User: My target is a MobA-like NTP transferase domain-containing protein from unclassified Euryarchaeota, and my binder is an antibody Fv.

Target: MSCTCVILAGGTSFRMKEDKALLFDNVNQLNQRLTDLGFTTVIACGNKNRVDLFDGNCIPDPSDADSLSDVIRFFVNSTEGEIQFFPCDMYLLSAESIQSILNQLPGIPVDHNGREQYTLARTHSGWIPSKQTTLRELFATFPRNDMGEHGIELMNFNHPDQLEVLSKLNR

Starting design: VH: EVQLVESGGGLVQPGGSLRLSCAASGFTDDNYYMHWVRQAPGKGLEWVASIYPAQDLTYYADSVKGRFTISADTSKNTAYLQMNSLRAEDTAVYYCARAYVIDNRPMHYWGQGTLVTVSS VL: DIQMTQSPSSLSASVGDRVTITCRASQSILNLLAWYQQKPGKAPKLLIYSGYKLQSGVPSRFSGSRSGTDFTLTISSLQPEDFATYYCQQTYRGQLTFGQGTKVEIK

A model of the two together, with the target as the first chain:
């Protein structure tokens, strides 16, 4: 049984701010860690002019993709087996939290604040994604996974508390 | 069931041109690279060019940049290598190869090769 | 450009021997390295990709490993049909460079 890891780093194409994918070298460090763990790992890099921004297998979005749901469908339809998605803006991921994410059953993890983290979805082999536009609708039928103590590290950069945490990591 | 077949090789004088074709059959995945790799007689393998047709991204070895052009006609399942300003050192067997993009660029499938001889 | 230094250039071994071939990249390429087998007069055949993954239909006596920028192809018990030239290739970026090849001769 195989699992492919896909890092979603196409920020400017889907209303992400242009430099989140480059902050703290996070995409490259995550890709290195996943690759060292033996996973097939790809970086969904957005526009084709971004294929050289990251160290790894950078795959641009399909030319007709209008949403992150389109990008997710593309990778699901292109890949045999399970997929573990990762966003480019989770800067708190320890080795233990990454391993917990990689060990989850197919589903959507829930963070410490109870928020559903669709960009950390684990898909099952043979899933046929719907044509829904939002991630919530796309993953509506997936089970939700309680991540326990690891839920704190799943918080995104766009929460007000995250600036203080990120300053600590930069020390 | 999957197959790659090269054609278009032959004898050509220095400075001349040739167009190689690589016909693919039995493949159902649109998310792939096509590559050209050459091997001079008695020598090792040398990557020449690659195309990702879904994004029209092309890549060339420094030794052929400006002289060779890779292209694809997806409606014909065919990749091409246009070789201009040929030199004696371009003499080789030219293989086409195909890769799944998700695995990056390893060459999962190869054709049989077509010989290009550049000689007076 | 990323240079791939393959060693040895040739070796002789007996049926049943464990054979190792090494390939060193001039810089980090993660695990993005492929191994190919080529028999005389034939096209190359993919054996290993992503440093360790076995291509479909390849016997399990072939395996790949990595230590930093050093990659190893291992044939655990050499068979008569393994007489061939072996090439590594970085599949990471830029010029998709091949090693110069290792010829394996059966004693």
């Amino acid at each position: 049984m195989s699992c492919t890891c896909v890092i979603l780093a196409g920020g400017t194409s889907f209303r992400m701010k242009e430099d989140k994918a480059l902050l703290f070298d996070n995409v490259n460090q995550l890709n290195q860690r996943l690759t060292d763990l033996g996973f097939t790992t790809v970086i969904a890099c957005g526009n084709k002019n971004r294929v050289d921004l990251f160290d790894g297998n950078c795959i641009p979005d399909p030319s007709d993709a209008d949403s992150l749901s389109d990008v997710i469908r593309f990778f699901v339809n292109s890949t045999e087996g399970e997929i573990q998605f990762f966003p480019c803006d989770m800067y708190l991921l320890s080795a233990e939290s990454i391993q917990s994410i990689l060990n989850q059953l197919p589903g959507i993890p829930v963070d410490h604040n109870g928020r559903e983290q669709y960009t950390l979805a684990r898909t099952h082999s043979g899933w046929i994604p719907s044509k829904q536009t939002t991630l919530r609708e796309l993953f509506a039928t997936f089970p939700r996974n309680d991540m326990g103590e690891h839920g704190i590290e799943l918080m995104n950069f766009n929460h007000p508390d995250q600036l203080e945490v990120l300053s600590k990591l930069n020390r | 069931e999957v197959q790659l077949v090269e054609s278009g090789g032959g004898l050509v004088q220095p400075g001349g041109s040739l167009r190689l074709s690589c016909a693919a059959s039995g493949f159902t995945d649109d998310n792939y690279y096509m590559h050209w790799v050459r091997q001079a007689p008695g020598k090792g393998l040398e990557w020449v060019a690659s195309i990702y047709p879904a994004q029209d991204l092309t890549y060339y070895a420094d030794s052929v940049k400006g002289r060779f052009t890779i292209s694809a006609d997806t409606s014909k399942n065919t990749a091409y290598l246009q070789m201009n300003s040929l030199r004696a050192e371009d003499t080789a067997v030219y293989y086409c190869a195909r890769a799944y993009v998700i695995d990056n660029r390893p060459m999962h499938y190869w054709g049989q090769g077509t010989l290009v001889t550049v000689s007076s | 450009d990323i240079q791939m230094t393959q060693s040895p250039s040739s070796l002789s071994a007996s049926v049943g021997d464990r054979v190792t071939i090494t390939c060193r990249a001039s810089q980090s390429i993660l695990n993005l390295l492929a191994w190919y087998q080529q028999k005389p007069g034939k096209a190359p055949k993919l054996l290993i990709y992503s440093g360790y993954k076995l291509q479909s239909g390849v016997p399990s006596r072939f395996s790949g490993s990595r230590s930093g920028t050093d990659f190893t192809l291992t044939i655990s018990s050499l068979q008569p049909e393994d007489f061939a030239t072996y090439y590594c290739q970085q599949t990471y970026r830029g010029q998709l460079t091949f090693g110069q090849g290792t010829k394996v001769e059966i004693k």

How does it sit?

Advisor: The structures and binding effects here are all computed predictions, not laboratory measurements. H: and L: mark the heavy and light chains, each numbered sequentially; unprefixed residues are the target's.

CDR-H3 lays H:Val101 against Ile59 and H:Ile102 against Val42 and Phe75, while both backbones hydrogen-bond to Asn57. CDR-H2 meets Lys48 and Pro60. In CDR-L3, L:Tyr92 and L:Arg93 engage Asp55, and framework L:Arg66 forms a salt bridge with Asp36.

User: What happens with H:L57V and H:V101I?

Advisor: This mutant is predicted to impair binding greatly. H:Leu57 originally rests on Lys48 and H:Val101 on Ile59, but the mutant cannot be placed reliably, so contacts cannot explain the loss. The start remains the working design.

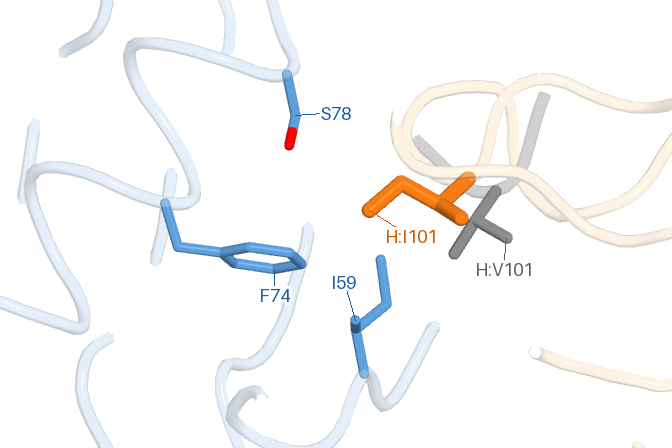
H:V101I near Ile59, Phe74 and Ser78, with the old side chain gray, the new one orange and target residues blue. Dashes in these pictures mark polar contacts in a single prediction; a bond that most other predictions lack is treated as absent in the text.

User: And H:A54S with L:L32M?

Advisor: The pair is expected to enhance affinity and joins the working design. In CDR-L1, L:Met32 reaches Gly56 and Asn57, where leucine has no lasting contact. Neither H:Ala54 nor H:Ser54 holds the target steadily. Methionine's reach may contribute, but neither swap is isolated.

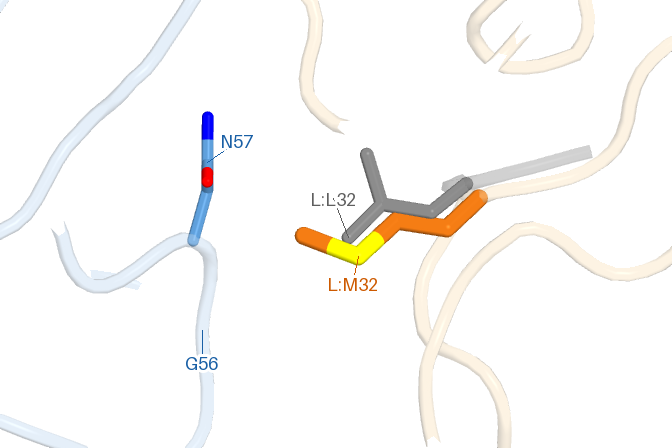
L:L32M beside Gly56 and Asn57.

User: What about H:I102M and H:R105K?

Advisor: Predicted binding is about unchanged, so neither is kept. H:Met102 retains Val42 and Phe75 and adds Ser78, but gives up Thr4 and the backbone bond to Asn57. H:Lys105 bonds to the Cys58 backbone where arginine has no steady partner, while H:Asn104 leaves Asn57. Gains and losses may cancel.

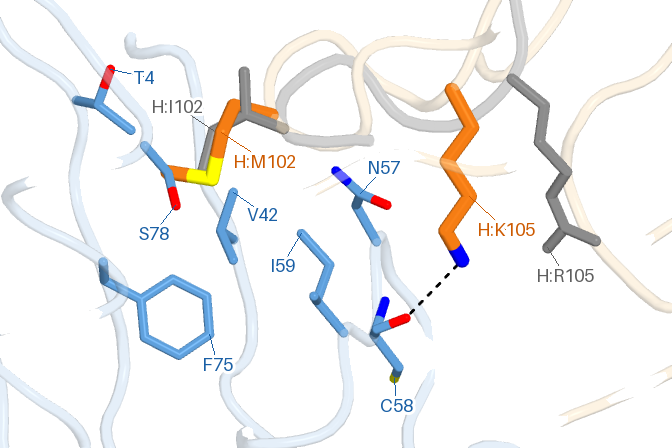
H:I102M and H:R105K with Val42, Cys58, Phe75 and Ser78.

User: Suppose H:Q55E, H:V101I, H:I102M and L:Y92F come together?

Advisor: They are predicted to improve binding, and all are carried forward. The larger H:Ile101 extends from Ile59 to Phe74 and Ser78. H:Met102 trades Thr4 and its Asn57 bond for Ser78 and Thr79. H:Glu55 bonds to the backbone of Ser63 instead of Asp61, and L:Phe92 still lies against Asp55 without tyrosine's hydrogen bond. Fuller coverage of the Phe74 helix is a plausible reason, though no single swap can claim it.

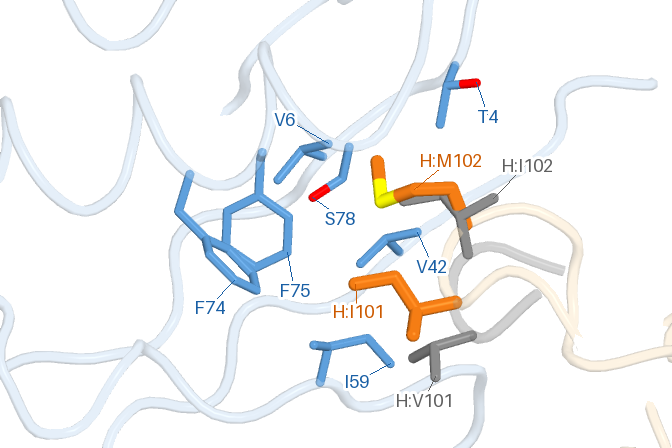
H:I102M and H:V101I among Val42, Ile59, Phe74, Phe75 and Ser78.

User: How about H:Y59F with L:G94T?

Advisor: The predicted effect is positive, and the working design takes both. H:Phe59 settles onto Val51, which tyrosine only grazes. Where glycine makes no stable contact, L:Thr94 meets Val51 and hydrogen-bonds to Asp52 through both backbone and side chain. This loop seems to suit nonpolar cover for its valine and a hydroxyl for its carboxylate.

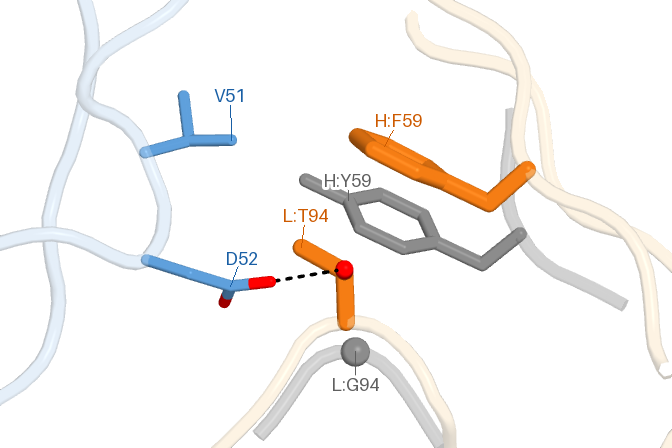
L:G94T and H:Y59F beside Val51 and Asp52.

User: What do H:R105Y and L:M32H do?

Advisor: They are expected to hurt and are dropped. H:Arg105 now hydrogen-bonds to Asn57, which tyrosine hardly reaches. L:His32 keeps methionine's contacts with Gly56 and Asn57, so the lost bond is the more visible suspect.

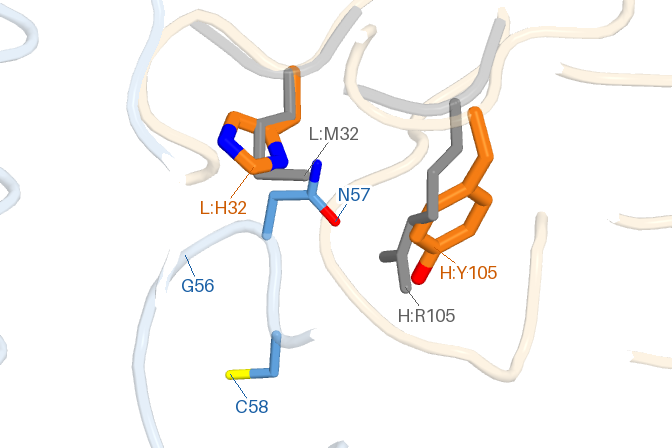
L:M32H and H:R105Y around Gly56, Asn57 and Cys58.

User: And H:D103W with L:R93F?

Advisor: This mutant is expected to reduce affinity sharply and is discarded. L:Arg93 lies against Asp52, bonds to the Phe54 backbone and forms a salt bridge with Asp55; phenylalanine merely brushes Asp55. H:Trp103 stays peripheral, like the aspartate. Removing a positive charge from this acidic loop probably matters.

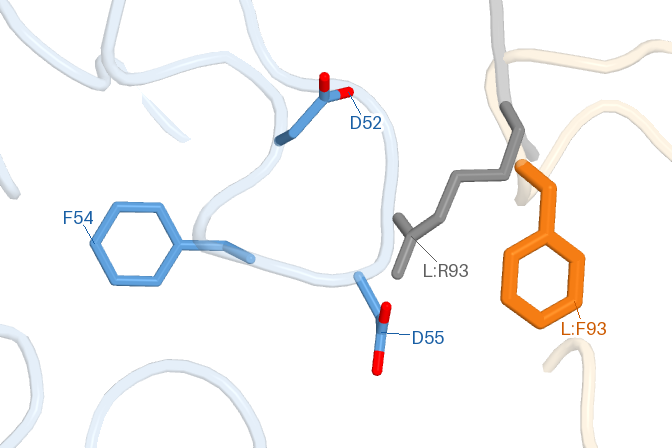
L:R93F with Asp52, Phe54 and Asp55.

User: What of H:I101R and L:F92A?

Advisor: The predicted effect is strongly negative, so neither stays. H:Arg101 keeps Asn57 and Ile59 but loses Phe74, as does H:Asn31. L:Ala92 gives up the packing against Asp55. Either a charge on a hydrophobic patch or the missing ring could be responsible.

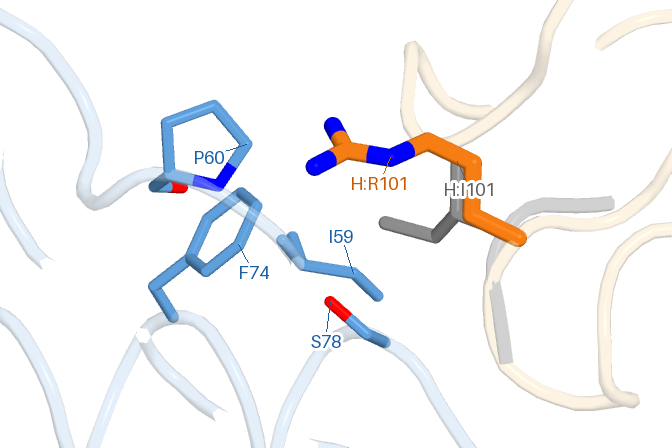
H:I101R near Ile59, Pro60, Phe74 and Ser78.

User: How do L:M32L and L:T94M fare?

Advisor: They are predicted to impair binding and are set aside. L:Leu32 keeps Gly56 but loses Asn57. L:Met94 loses threonine's hold on Val51 and Asp52, plausibly because it has no hydroxyl to offer.

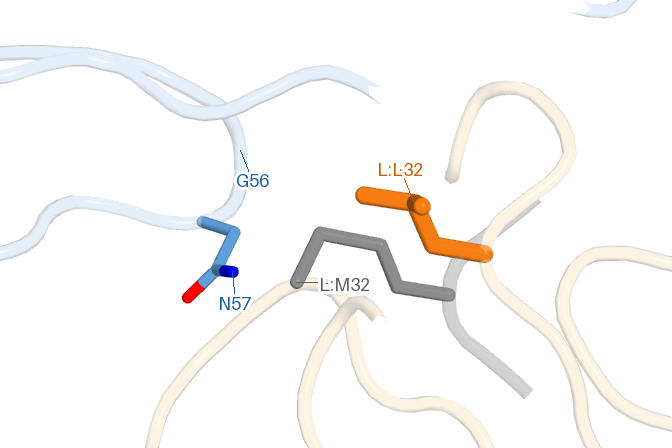
L:M32L beside Gly56 and Asn57.

User: What about H:N31T, H:Y52S, L:L30M and L:T94F?

Advisor: The set is expected to hurt, leaving the working design unchanged. H:Thr31 preserves the Phe74 contact, and L:Met30 packs against Asn31, Gln32, Thr35 and Asp55, a surface leucine only skims. However, H:Ser52 loses Pro60, L:Phe94 loses the Asp52 bonds, and H:Glu55 loses bonds to Lys48 and Ser63. These losses apparently outweigh the added packing and a new salt bridge between H:Asp56 and Lys48.

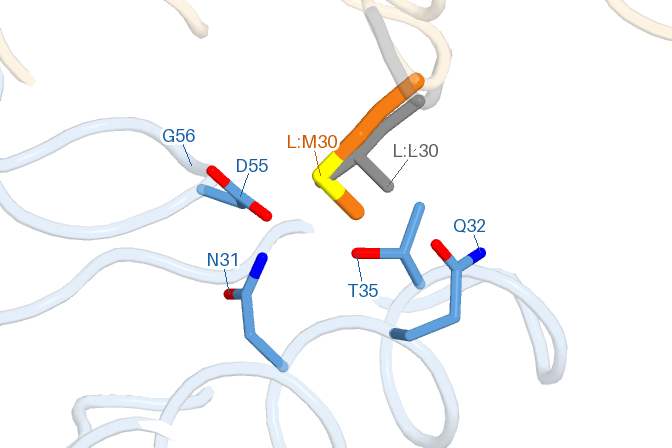
L:L30M with the target's Asn31, Gln32, Thr35 and Asp55.

User: And H:L57E with L:Y52D?

Advisor: These swaps are expected to reduce affinity and are not kept. H:Leu57 rests on Lys48 and Val51, which glutamate scarcely touches despite the lysine's opposite charge. L:Asp52 loses tyrosine's bond to the Gly38 backbone. Leucine's nonpolar bulk may fit better than an acid here.

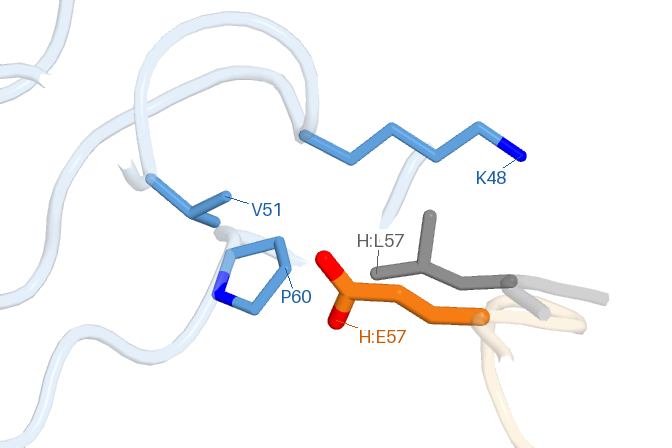
H:L57E near Lys48, Val51 and Pro60.

User: What follows from L:F92H and L:R93H?

Advisor: The predicted effect is negative, so both are dropped. L:His92 still lies against Asp55, but L:His93 keeps none of arginine's contacts. Shorter and mostly neutral, histidine is probably a poor replacement in that salt bridge.

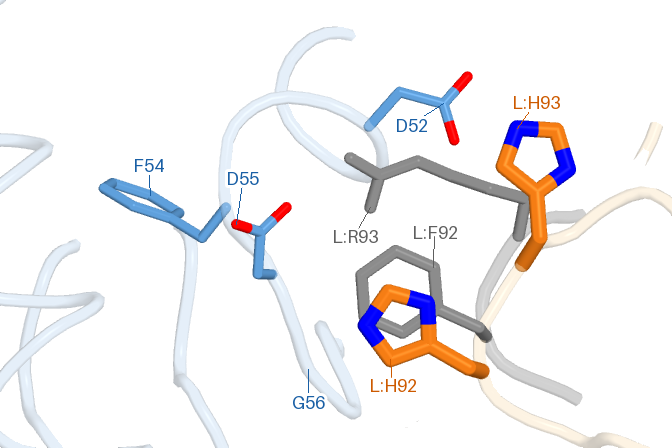
L:F92H and L:R93H beside Asp52, Phe54 and Asp55.

User: How about H:N104D and L:T94S?

Advisor: Little change in affinity is expected, and the working design stands. H:Asp104 remains marginal, like the asparagine. L:Ser94 loses threonine's packing but keeps its bonds to Asp52, suggesting that the hydroxyl matters more than the methyl.

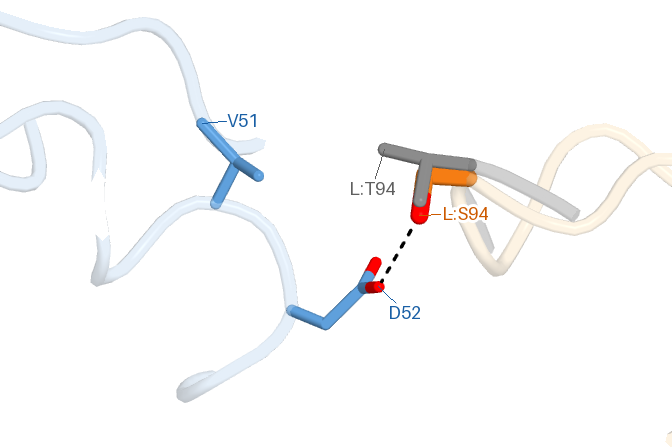
L:T94S with Val51 and Asp52.

User: And H:M102L with L:F92V?

Advisor: The pair is predicted to impair binding and is left out. H:Leu102 touches the same residues as methionine, while L:Val92 keeps Asp55 and adds a backbone bond to Gly56. Those contacts do not explain the result, though nearby H:Ile101 loses Ile59 and H:Arg105 shifts its bond from Asn57 to Gly56.

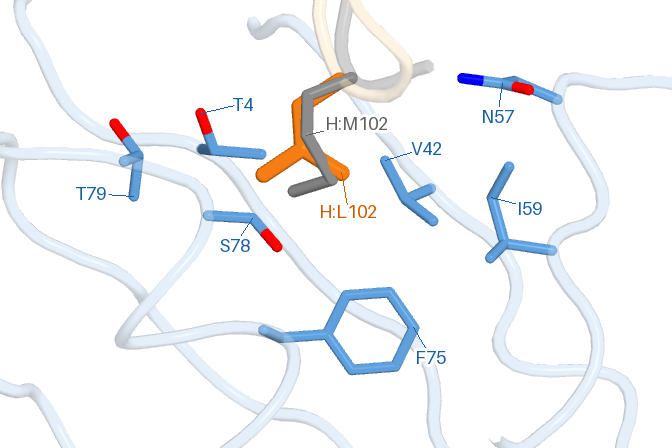
H:M102L among Val42, Phe75, Ser78 and Thr79.

User: What do L:M32A and L:K53R do?

Advisor: The predicted effect is roughly neutral, and neither is adopted. L:Ala32 loses Gly56 and Asn57. L:Arg53 keeps lysine's bond to Thr40 and adds one to the Gly38 backbone. Either that compensates, or methionine's packing matters little.

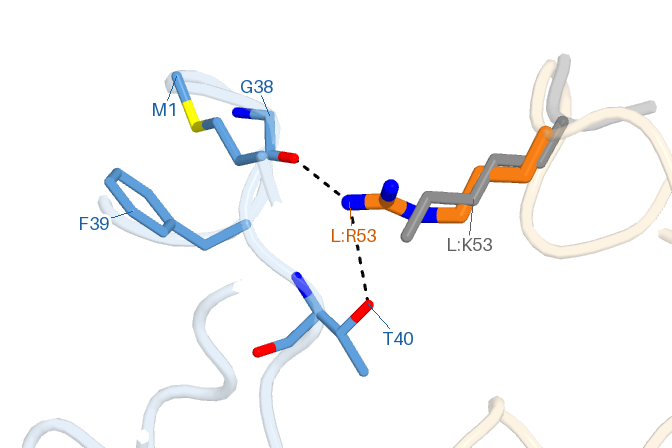
L:K53R near Gly38, Phe39 and Thr40.

User: What if L:M32A comes with L:Y52R?

Advisor: Binding is expected to stay about level, so the working design holds. L:Ala32 again loses its packing, and L:Arg52 loses the Gly38 bond. Both contacts look dispensable, although in both L:M32A mutants L:Arg93 gains a bond to the Asp52 backbone that could offset the loss.

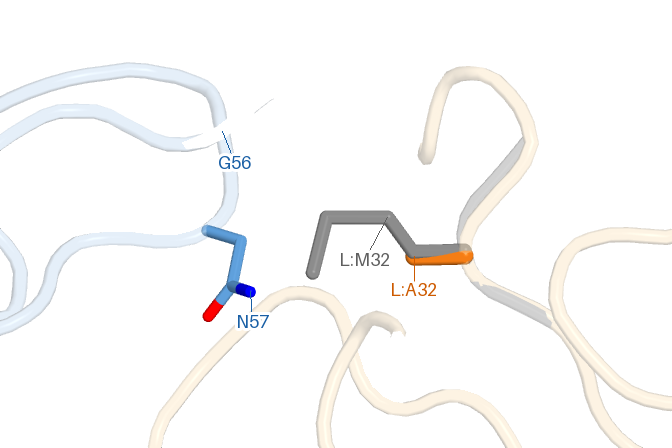
L:M32A beside Gly56 and Asn57.

User: And H:I101F with L:Y52H?

Advisor: They are expected neither to help nor to hurt appreciably, and are not carried forward. H:Phe101 keeps isoleucine's contacts and adds Ser78, while L:His52 loses the Gly38 bond. The hydrophobic patch appears to have room for a ring.

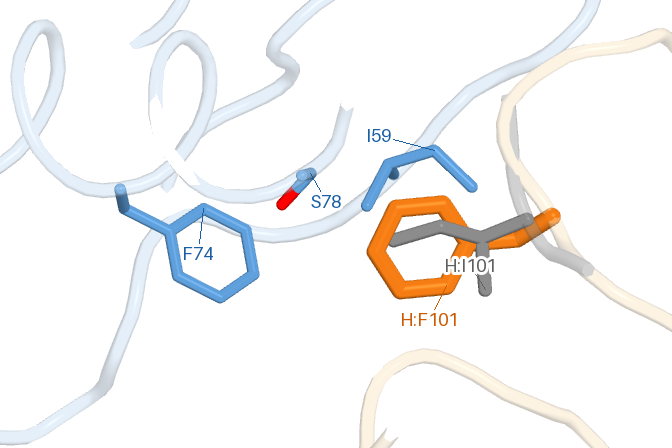
H:I101F against Ile59, Phe74 and Ser78.

User: Which design is best overall?

Advisor: The one carrying H:A54S, H:Q55E, H:Y59F, H:V101I, H:I102M, L:L32M, L:Y92F and L:G94T. It is predicted to bind far better than the start, with a confidently modelled interface.

Final design: VH: EVQLVESGGGLVQPGGSLRLSCAASGFTDDNYYMHWVRQAPGKGLEWVASIYPSEDLTFYADSVKGRFTISADTSKNTAYLQMNSLRAEDTAVYYCARAYIMDNRPMHYWGQGTLVTVSS VL: DIQMTQSPSSLSASVGDRVTITCRASQSILNMLAWYQQKPGKAPKLLIYSGYKLQSGVPSRFSGSRSGTDFTLTISSLQPEDFATYYCQQTFRTQLTFGQGTKVEIK

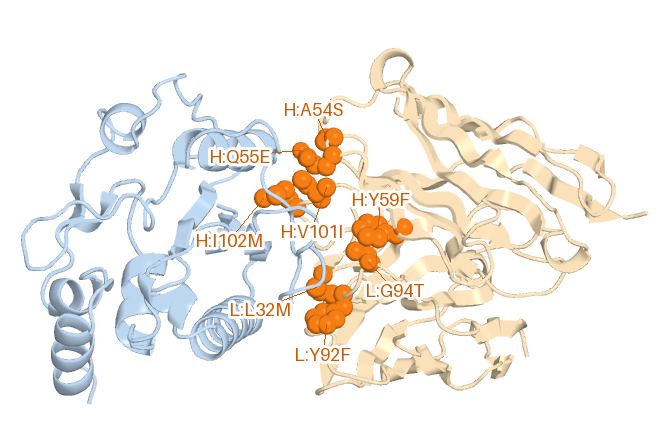
The whole final complex, with the target pale blue, the binder pale orange and side chains that differ from the start as orange spheres.

User: What does this target want from a binder?

Advisor: Since swaps come in groups, individual roles are inferred. The predictions favor sizeable hydrophobic side chains in CDR-H3: H:Ile101 or phenylalanine over Ile59 and Phe74, and H:Met102 over Val42 and Phe75, with H:Arg105 bonding to Asn57. Along the acidic loop they favor the ring of L:Phe92, the charge of L:Arg93 at Asp55, and a small hydroxyl residue, L:Thr94 or serine, at Asp52. H:Leu57 and H:Phe59 supply nonpolar cover for Val51, while L:Met32 and L:Tyr52 look more replaceable.

The predictions disfavor mutants that remove L:Arg93, replace L:Thr94 with something bulky, shrink L:Phe92, or put a charge in place of H:Leu57 or H:Ile101.